# Minibinder mutations at the surface of a Knr4/Smi1-like protein

The target is a Knr4/Smi1-like domain-containing protein from Pseudomonas.

Target sequence: MNFFIKIENRQNFTYPKEFINTISTTPPIDIEPWWFIVFEEGDVNSWYDTLKKLYPKRELIPFAKFNANDDIACFDGDDNSGNPKVLIIHAYASEGWEHHGSYNNFSEWLTKAIKTHQEWEEEE

Starting binder sequence: QINKHVANLGRFARRLARFTSDEEILRELARLYEQFANEVAAGLHPDDAARKERHIEMRREMTALFN

Backbone model:
């Protein structure tokens, strides 16, 4: 299943299993305002290239986008543990100002994304 | 101009459509979207809170088609 990043074999990055399982469920979980990039018309490699140009000192593997702003959830591509950290990147911020938060892994990000979705449903 | 909740439901419906080739599900997704868009255009949901509540109901109905 190679529907994501085609990074030239130089990366030892492994997508976490829970992420793969989550995006493989039909229909996928609804976590509006978060949306998984694999389900958008753009592609992950296009976002990877954009983030690399904007933040060349980082190895960001984008996987979800926040609908209301330019926040992008990215796996830390330098984390080769198989359960990488998640970095929240505010795309197009000046270099050095892009990091808007982090999570220890995908599961912790997903737990927060689900809470954010519940709050989104409950907002008036 | 398109109301933000109508636009969002349309995007949600198009995303769900990628997960099926069942013609009845595809027609029902389109019907539910058009139903909501028509309700908003007719002023049946007069404020943002009412439109959002209905939008969420429609997302749940669309998702339920995949049972």
């Amino acid at each position: 299943m190679n529907f994501f990043i085609k990074i030239e074999n130089r990366q030892n990055f492994t997508y976490p299993k829970e992420f793969i399982n989550t995006i493989s469920t039909t229909p996928p979980i609804d976590i509006e305002p978060w949306w998984f990039i694999v389900f958008e018309e753009g592609d992950v490699n296009s976002w990877y290239d954009t983030l690399k140009k904007l933040y060349p000192k980082r190895e960001l593997i984008p996987f979800a986008k926040f609908n209301a702003n330019d926040d992008i959830a990215c796996f830390d591509g330098d984390d080769n543990s198989g359960n990488p950290k998640v970095l929240i990147i505010h795309a197009y911020a000046s270099e050095g100002w892009e990091h808007h938060g982090s999570y220890n892994n995908f599961s912790e990000w997903l737990t927060k994304a689900i809470k954010t979705h519940q709050e989104w449903e409950e907002e008036e | 101009q398109i109301n933000k909740h109508v636009a969002n439901l349309g995007r949600f419906a198009r995303r769900l459509a990628r997960f099926t080739s069942d013609e009845e599900i595809l027609r029902e997704l389109a019907r539910l979207y058009e139903q909501f868009a028509n309700e908003v255009a007719a002023g049946l949901h007069p404020d943002d809170a009412a439109r959002k509540e209905r939008h969420i109901e429609m997302r749940r109905e669309m998702t339920a088609l995949f049972n």

All structures and mutation effects here are computed predictions, not experimental measurements.

## Binder Lys52 and the target's C-terminal end

What's the binding verdict on a binder with isoleucine in place of Phe12 and tryptophan in place of Lys52?

Prediction: Unfavorable, with weaker binding than the starting design, which remains the current lead. There, Phe12 rests against target Asp30, while Lys52 touches target Trp120 and Glu121, hydrogen-bonds to the Trp120 backbone and forms a salt bridge with Glu123. Tryptophan lacks the charge for that bridge, but the variant cannot be placed reliably, and either mutation could be responsible.

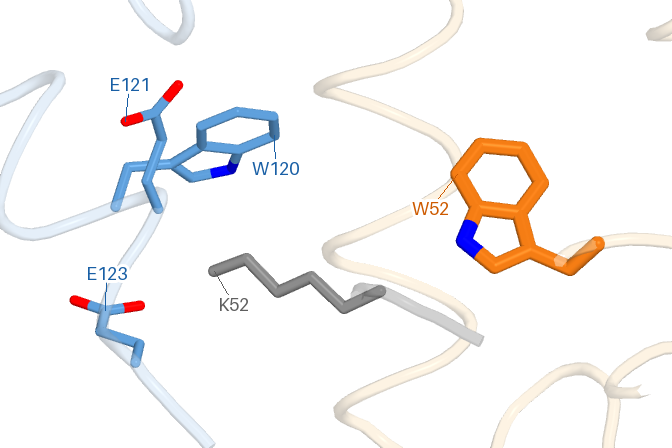
Tryptophan (orange) in place of binder Lys52 (gray), overlaid on the earlier pose, with target Trp120, Glu121 and Glu123 (blue). These views use one predicted model apiece and draw its polar contacts as dashes; the text counts only contacts that most of the models share.

What is the expected affinity change with leucine in place of Lys52 and histidine in place of Phe66?

Prediction: A decrease. The new contacts are uncertain. Leucine removes a positive charge beside the target's glutamates, and histidine puts a more polar ring where Phe66 meets target Pro27, so both may contribute.

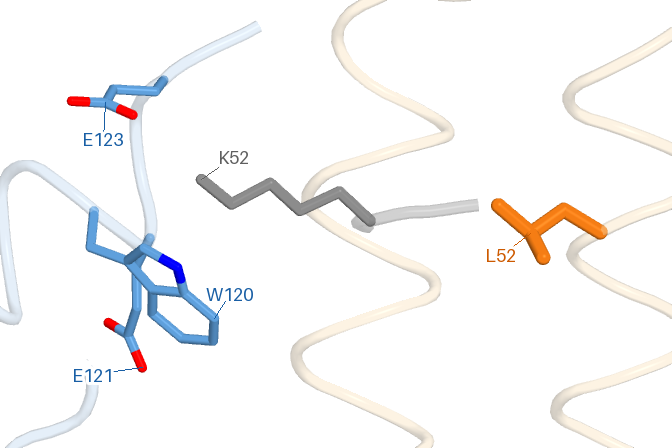
Leucine in place of Lys52, overlaid on the earlier pose, with target Trp120, Glu121 and Glu123.

## Binder helix 1 and the surface around target Phe39

Evaluate leucine in place of Arg18: better binder, worse binder, or equivalent?

Prediction: Better binder, and this variant becomes the current lead. Arg18 only grazes target Val38 and Phe39, and leucine sits just as lightly by Met1, Phe39 and Glu40. Elsewhere, binder Arg15 gains a salt bridge to target Glu32 and binder Phe19 reaches target Met1 and Pro27, while some other packing is lost. The benefit may come indirectly, through these neighbors.

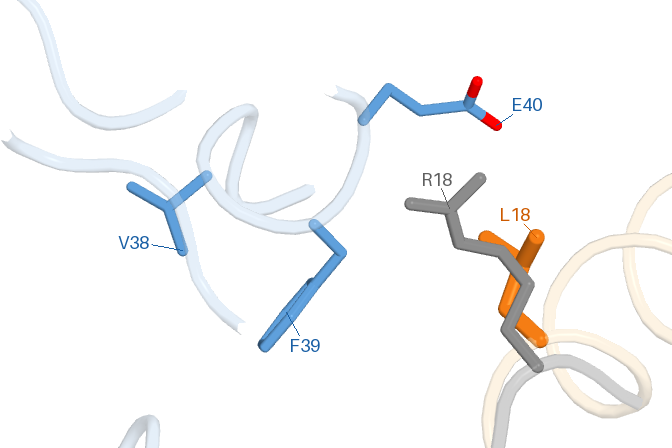
Leucine in place of Arg18, beside target Val38, Phe39 and Glu40.

What's the verdict on histidine in place of Phe19 and valine in place of Thr63?

Prediction: Unfavorable, with much weaker binding. In the current lead, Phe19 nestles among target Met1, Thr26, Pro27, Pro28 and Phe39, whereas Thr63 hardly reaches Pro27. A polar ring in that largely nonpolar site is the likelier problem, though the variant has no dependable bound model.

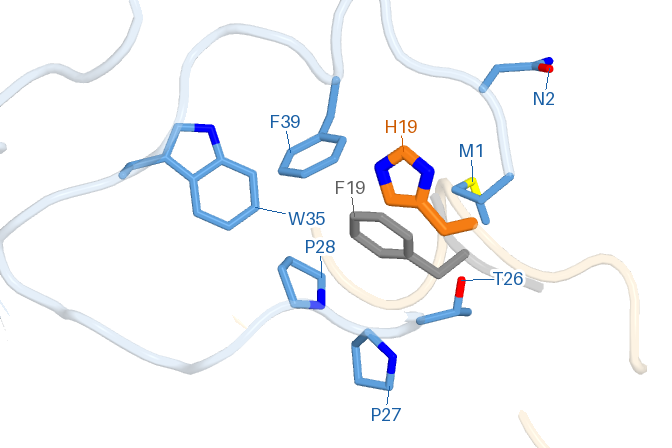
Histidine in place of Phe19, overlaid on the earlier pose, with target Thr26, Pro27, Pro28 and Phe39.

What affinity change is expected with phenylalanine in place of Leu16?

Prediction: A decrease. Leu16 lies against target Pro27, and the replacement's contacts cannot be assigned with confidence. Both side chains are hydrophobic, which suggests that shape matters here.

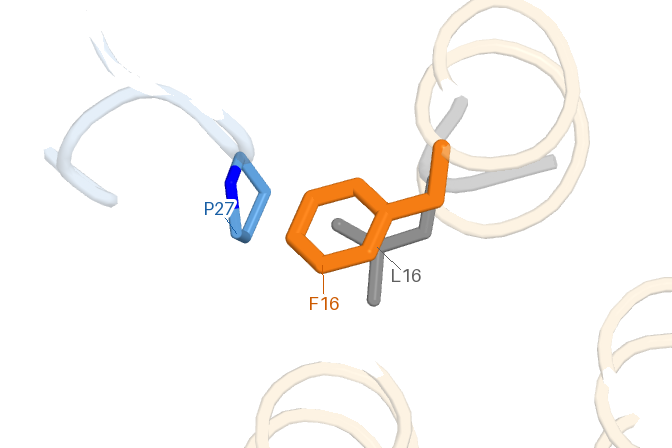
Phenylalanine in place of Leu16, beside target Pro27.

Evaluate methionine in place of Arg15 with arginine in place of Phe66: better, worse, or equivalent?

Prediction: A much worse binder. Arg15 pairs with target Glu32, leans on Trp35 and hydrogen-bonds to Asn67, while binder Phe66 covers target Pro27. No trustworthy arrangement emerges for the variant. Losing those polar bonds or bringing a charge against the proline could each be costly.

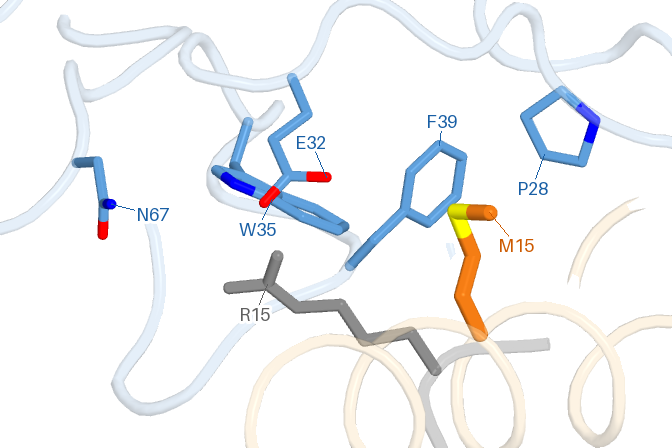
Methionine in place of Arg15, with target Pro28, Glu32, Trp35, Phe39 and Asn67.

What's the binding verdict on glutamine in place of Arg15 and arginine in place of Glu53?

Prediction: Favorable, with much stronger binding, and both mutations join the current lead. Gln15 gives up the bonds to target Glu32 and Asn67 and settles against Pro28, Trp35 and Phe39. Binder Arg11 and Phe12 also gain contact with target Trp35, and binder Leu16 shifts from target Pro27 to Pro28.

Position 53 has no steady partner before or after, but a positive charge may suit this acidic target. Closer packing and charge are both plausible causes, and this variant cannot separate them.

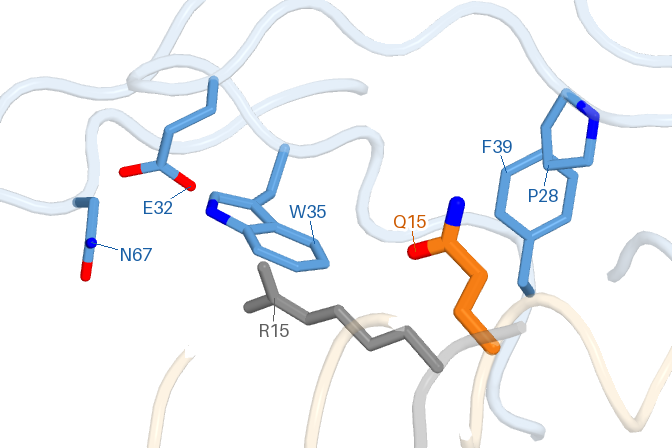
Glutamine in place of Arg15, with target Pro28, Glu32, Trp35, Phe39 and Asn67.

## The target loop at Pro27 and Pro28

What is the expected affinity change with tyrosine in place of Leu16?

Prediction: A decrease. Leucine touches target Pro28, while tyrosine spans Pro27 and Pro28 and hydrogen-bonds to the Pro28 backbone. These added contacts do not explain the decline, although binder His55 does lose its contact with target Trp120.

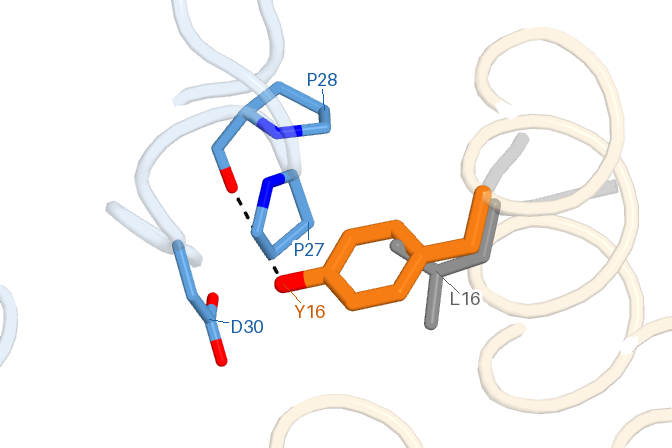
Tyrosine in place of Leu16, near target Pro27, Pro28 and Asp30.

Is the binder better, worse or equivalent with histidine in place of both Phe19 and Arg60?

Prediction: Much worse. His19 keeps phenylalanine's contacts with target Thr26, Pro28 and Phe39, but is more polar and probably costlier to bury. His60 offers target Glu121 a hydrogen bond where arginine makes a salt bridge, and binder Lys52 loses its bond to the target Glu123 backbone. Each mutation's share is unresolved.

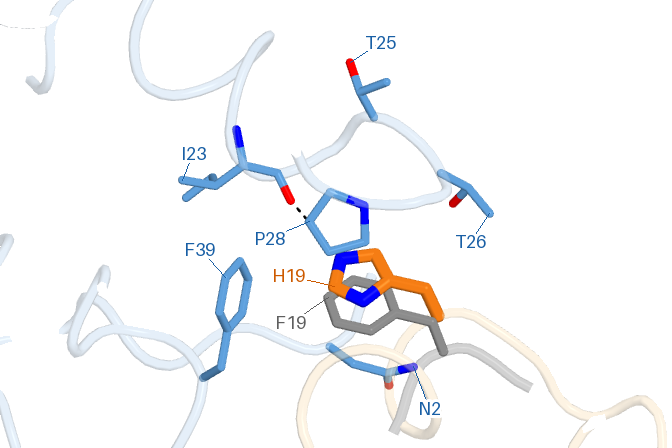
Histidine in place of Phe19, near target Thr25, Thr26, Pro28 and Phe39.

What's the verdict on phenylalanine in place of Leu16 and leucine in place of Phe66?

Prediction: Unfavorable, with much weaker binding. Phe16 adds target Pro27 to the existing Pro28 contact, while Leu66 keeps target Pro27 but loses Thr26. Binder Gln15 also leaves target Pro28, and binder His55 trades target Trp120 for Glu32. Since Phe16 alone is unfavorable in an earlier lead, it probably contributes here.

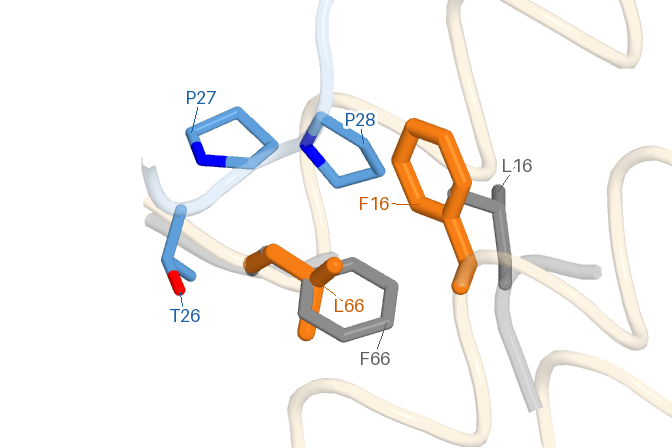
Phenylalanine in place of Leu16 and leucine in place of Phe66, with target Thr26, Pro27 and Pro28.

How is affinity expected to change with methionine in place of Phe19?

Prediction: A large decrease. Methionine retains target Thr26 and Pro28 and reaches Phe3, but loses Phe39, and binder His55 parts from target Trp120. This mutation isolates position 19 and suggests that a flexible hydrophobic chain cannot stand in for the flat aromatic ring.

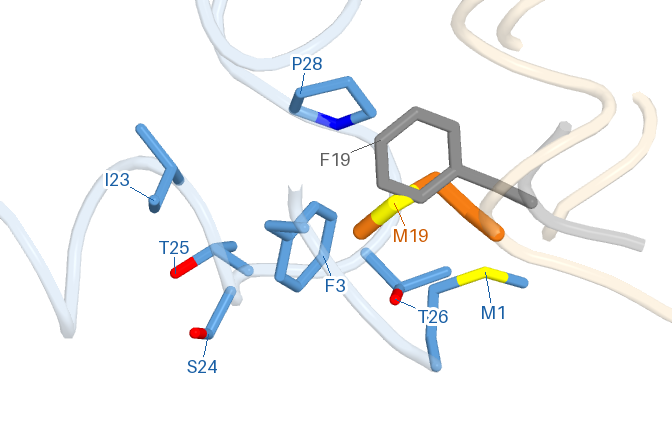
Methionine in place of Phe19, near target Phe3, Thr26 and Pro28.

## Around target Glu32, Trp35 and Trp120

Evaluate tryptophan in place of Asn8: better binder, worse binder, or equivalent?

Prediction: Worse binder. Asparagine's hydrogen bond to target Glu32 gives way to packing against Asn67 and Trp120. Meanwhile, binder Phe12 and Gln15 both lose target Trp35, so the bulky ring may win its contacts at the expense of others along the helix.

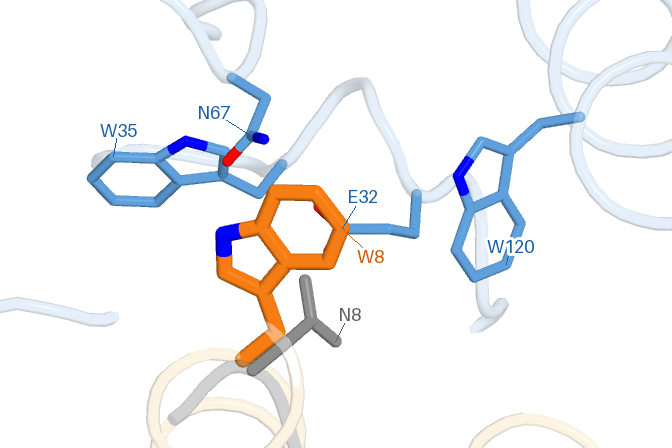
Tryptophan in place of Asn8, with target Glu32, Trp35, Asn67 and Trp120.

What's the binding verdict on arginine in place of Lys52 and tyrosine in place of His55?

Prediction: Indifferent, with no real change, so the current lead stands. Arg52 preserves lysine's hydrogen bonds to the target backbone at Trp120 and Glu123 and adds a salt bridge to Glu123. Tyr55 stays on target Trp120 and hydrogen-bonds to Glu32. Binder Asn8 loses its own bond to that glutamate, which may offset the gains.

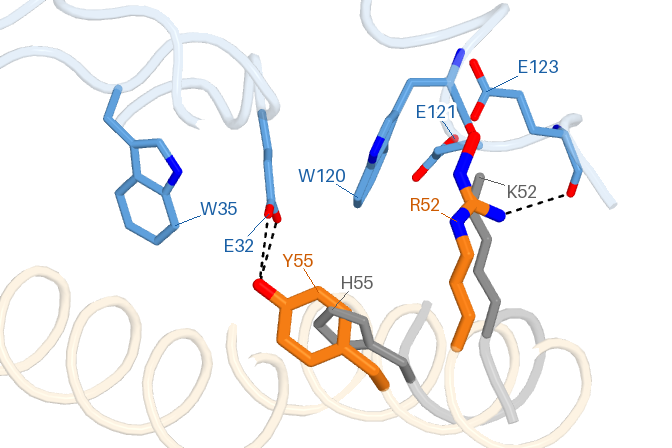
Arginine in place of Lys52 and tyrosine in place of His55, with target Glu32, Trp120 and Glu123.

What is the expected affinity change with tyrosine in place of His55 and lysine in place of Arg59?

Prediction: An increase, and the current lead takes both mutations. Tyr55 again keeps target Trp120 while adding packing and a hydrogen bond to Glu32. Lys59 maintains arginine's salt bridges to target Asp30 and Glu32, but now lies against Asp30 instead of Glu32. The slimmer lysine tip may leave tyrosine more room, although neither mutation is tested alone.

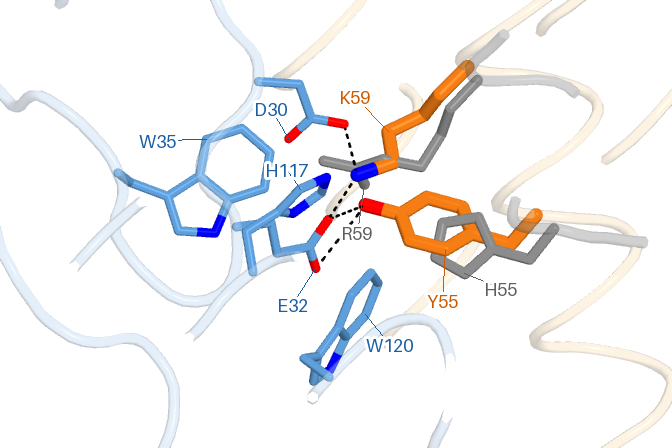
Tyrosine in place of His55 and lysine in place of Arg59, with target Asp30, Glu32 and Trp120.

Evaluate tyrosine in place of Leu16 with leucine in place of Ile56: better, worse, or equivalent?

Prediction: Equivalent, and neither is kept. Leu56 meets target Trp120 and Glu121 as isoleucine does. Binder Tyr16 adds target Pro27 to Pro28, while binder Arg60 loses its bridge to target Glu121. The contacts leave it unclear why Tyr16 is tolerated here but not earlier.

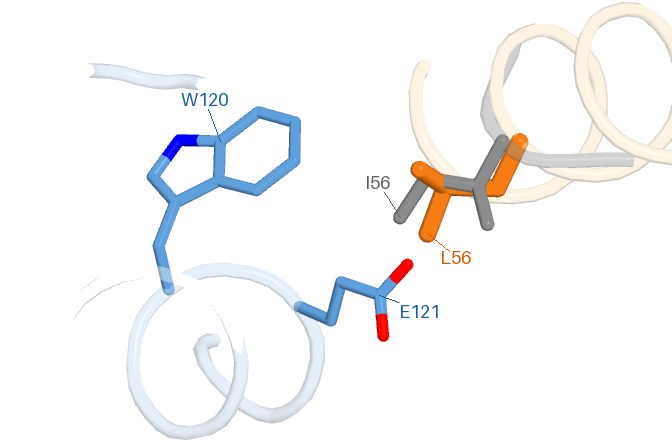
Leucine in place of Ile56, beside target Trp120 and Glu121.

What's the verdict on leucine in place of Asn8 and phenylalanine in place of Arg11?

Prediction: Indifferent, with no real change in binding, and the current lead stays. Both positions touch target Trp35 before and after. Making the pair more hydrophobic brings no new partner and apparently no advantage.

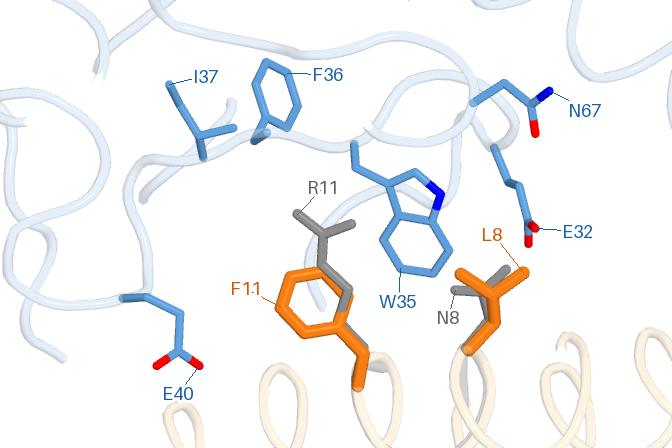
Leucine in place of Asn8 and phenylalanine in place of Arg11, near target Glu32, Trp35, Glu40 and Asn67.

## The contact face of binder helix 3

What affinity change is expected with leucine in place of Phe66 alone?

Prediction: None to speak of, so Phe66 stays. Leucine covers the same target residues, Thr26 and Pro27, suggesting that a ring is unnecessary here. This also points toward Phe16 as the liability in the earlier pairing with Leu66, though the lead has since changed.

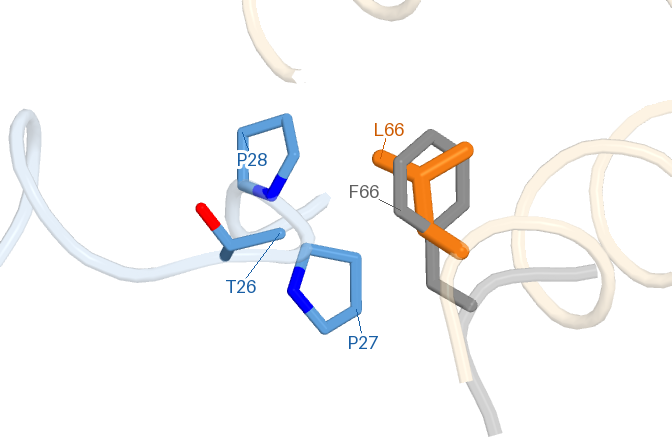
Leucine in place of Phe66, with target Thr26, Pro27 and Pro28.

Is the binder better, worse or equivalent with leucine in place of Gln15 and histidine in place of Lys59?

Prediction: Much worse. In the current lead, Gln15 rests on target Trp35 and Phe39, and Lys59 bridges target Asp30 and Glu32. Histidine, shorter and mostly neutral, probably cannot sustain those bridges. However, the variant's placement is uncertain, and Leu15 may also contribute.

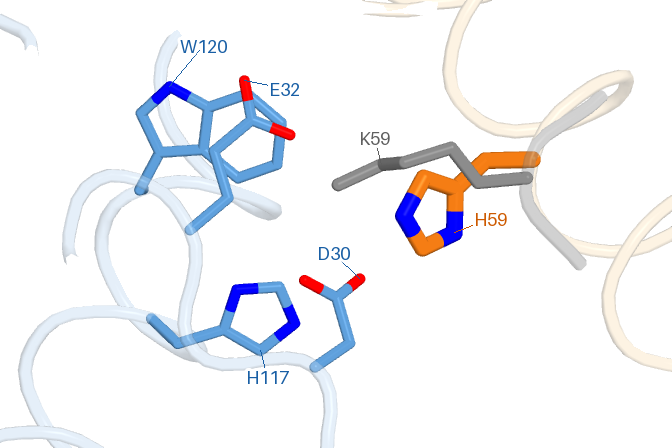
Histidine in place of Lys59, with target Asp30, Glu32, His117 and Trp120.

What's the binding verdict on arginine in place of Phe12 and tyrosine in place of Lys52?

Prediction: Unfavorable, with much weaker binding. Phe12 sits against target Asp30 and Trp35, and Lys52 bonds to the target backbone at Trp120 and Glu123. Without a reliable model of the new complex, lost aromatic packing and lost lysine hydrogen bonds both remain possible explanations.

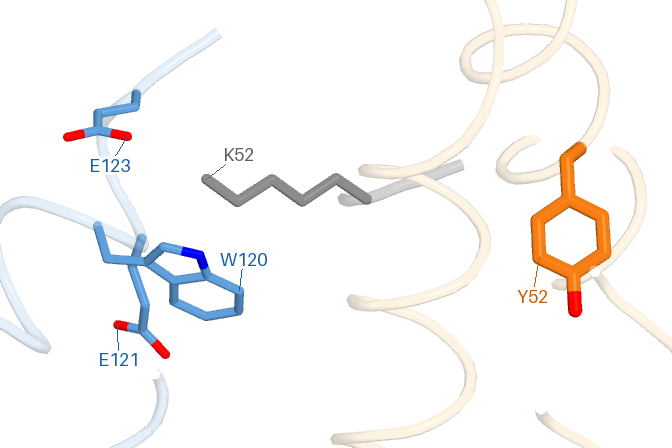
Tyrosine in place of Lys52, overlaid on the earlier pose, with target Trp120, Glu121 and Glu123.

## The whole interface

The best design overall carries leucine in place of Arg18, glutamine in place of Arg15, arginine in place of Glu53, tyrosine in place of His55 and lysine in place of Arg59. It is predicted to bind far better than the starting design, with a confidently modelled interface.

Final binder sequence: QINKHVANLGRFARQLALFTSDEEILRELARLYEQFANEVAAGLHPDDAARKRRYIEMKREMTALFN

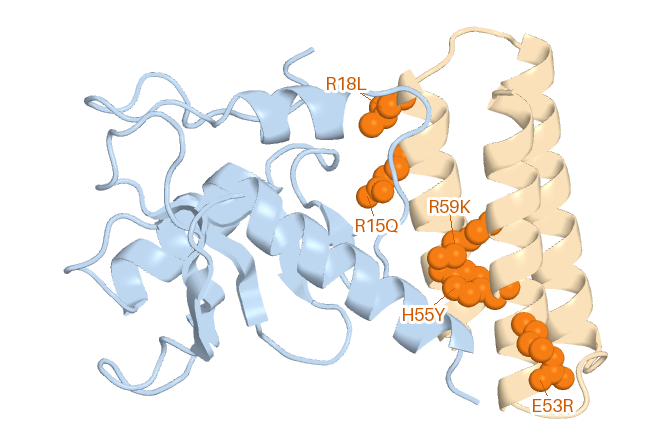
The final complex, with the target pale blue, the binder pale orange and the side chains that differ from the start as orange spheres.

On binder helix 1, the predictions favor close packing by uncharged side chains. Phenylalanine at 19 has the clearest support, sitting between target Phe39 and the loop around Thr26 and Pro28. Leucine suits positions 16 and 18, while binder Phe12 and Gln15 cover target Trp35.

On helix 3, they favor positive charges facing the target's acidic residues: lysine or arginine at 52 near Glu123, arginine at 53 for Glu124 (a salt bridge in the final model), lysine at 59 for Asp30 and Glu32, and arginine at 60 for Glu121. Tyrosine at 55 links target Glu32 and Trp120. Isoleucine or leucine serves at 56, and phenylalanine or leucine at 66. Most of these preferences come from paired mutations, so they are less certain individually.

The predictions argue against methionine at 19, tryptophan at 8 and aromatic rings at 16, which never improve a design. Variants that put histidine at 19, replace Phe12, make position 66 polar, or remove the positive charge at 52, 59 or 60 are also all predicted to bind more weakly, though each carries a second mutation.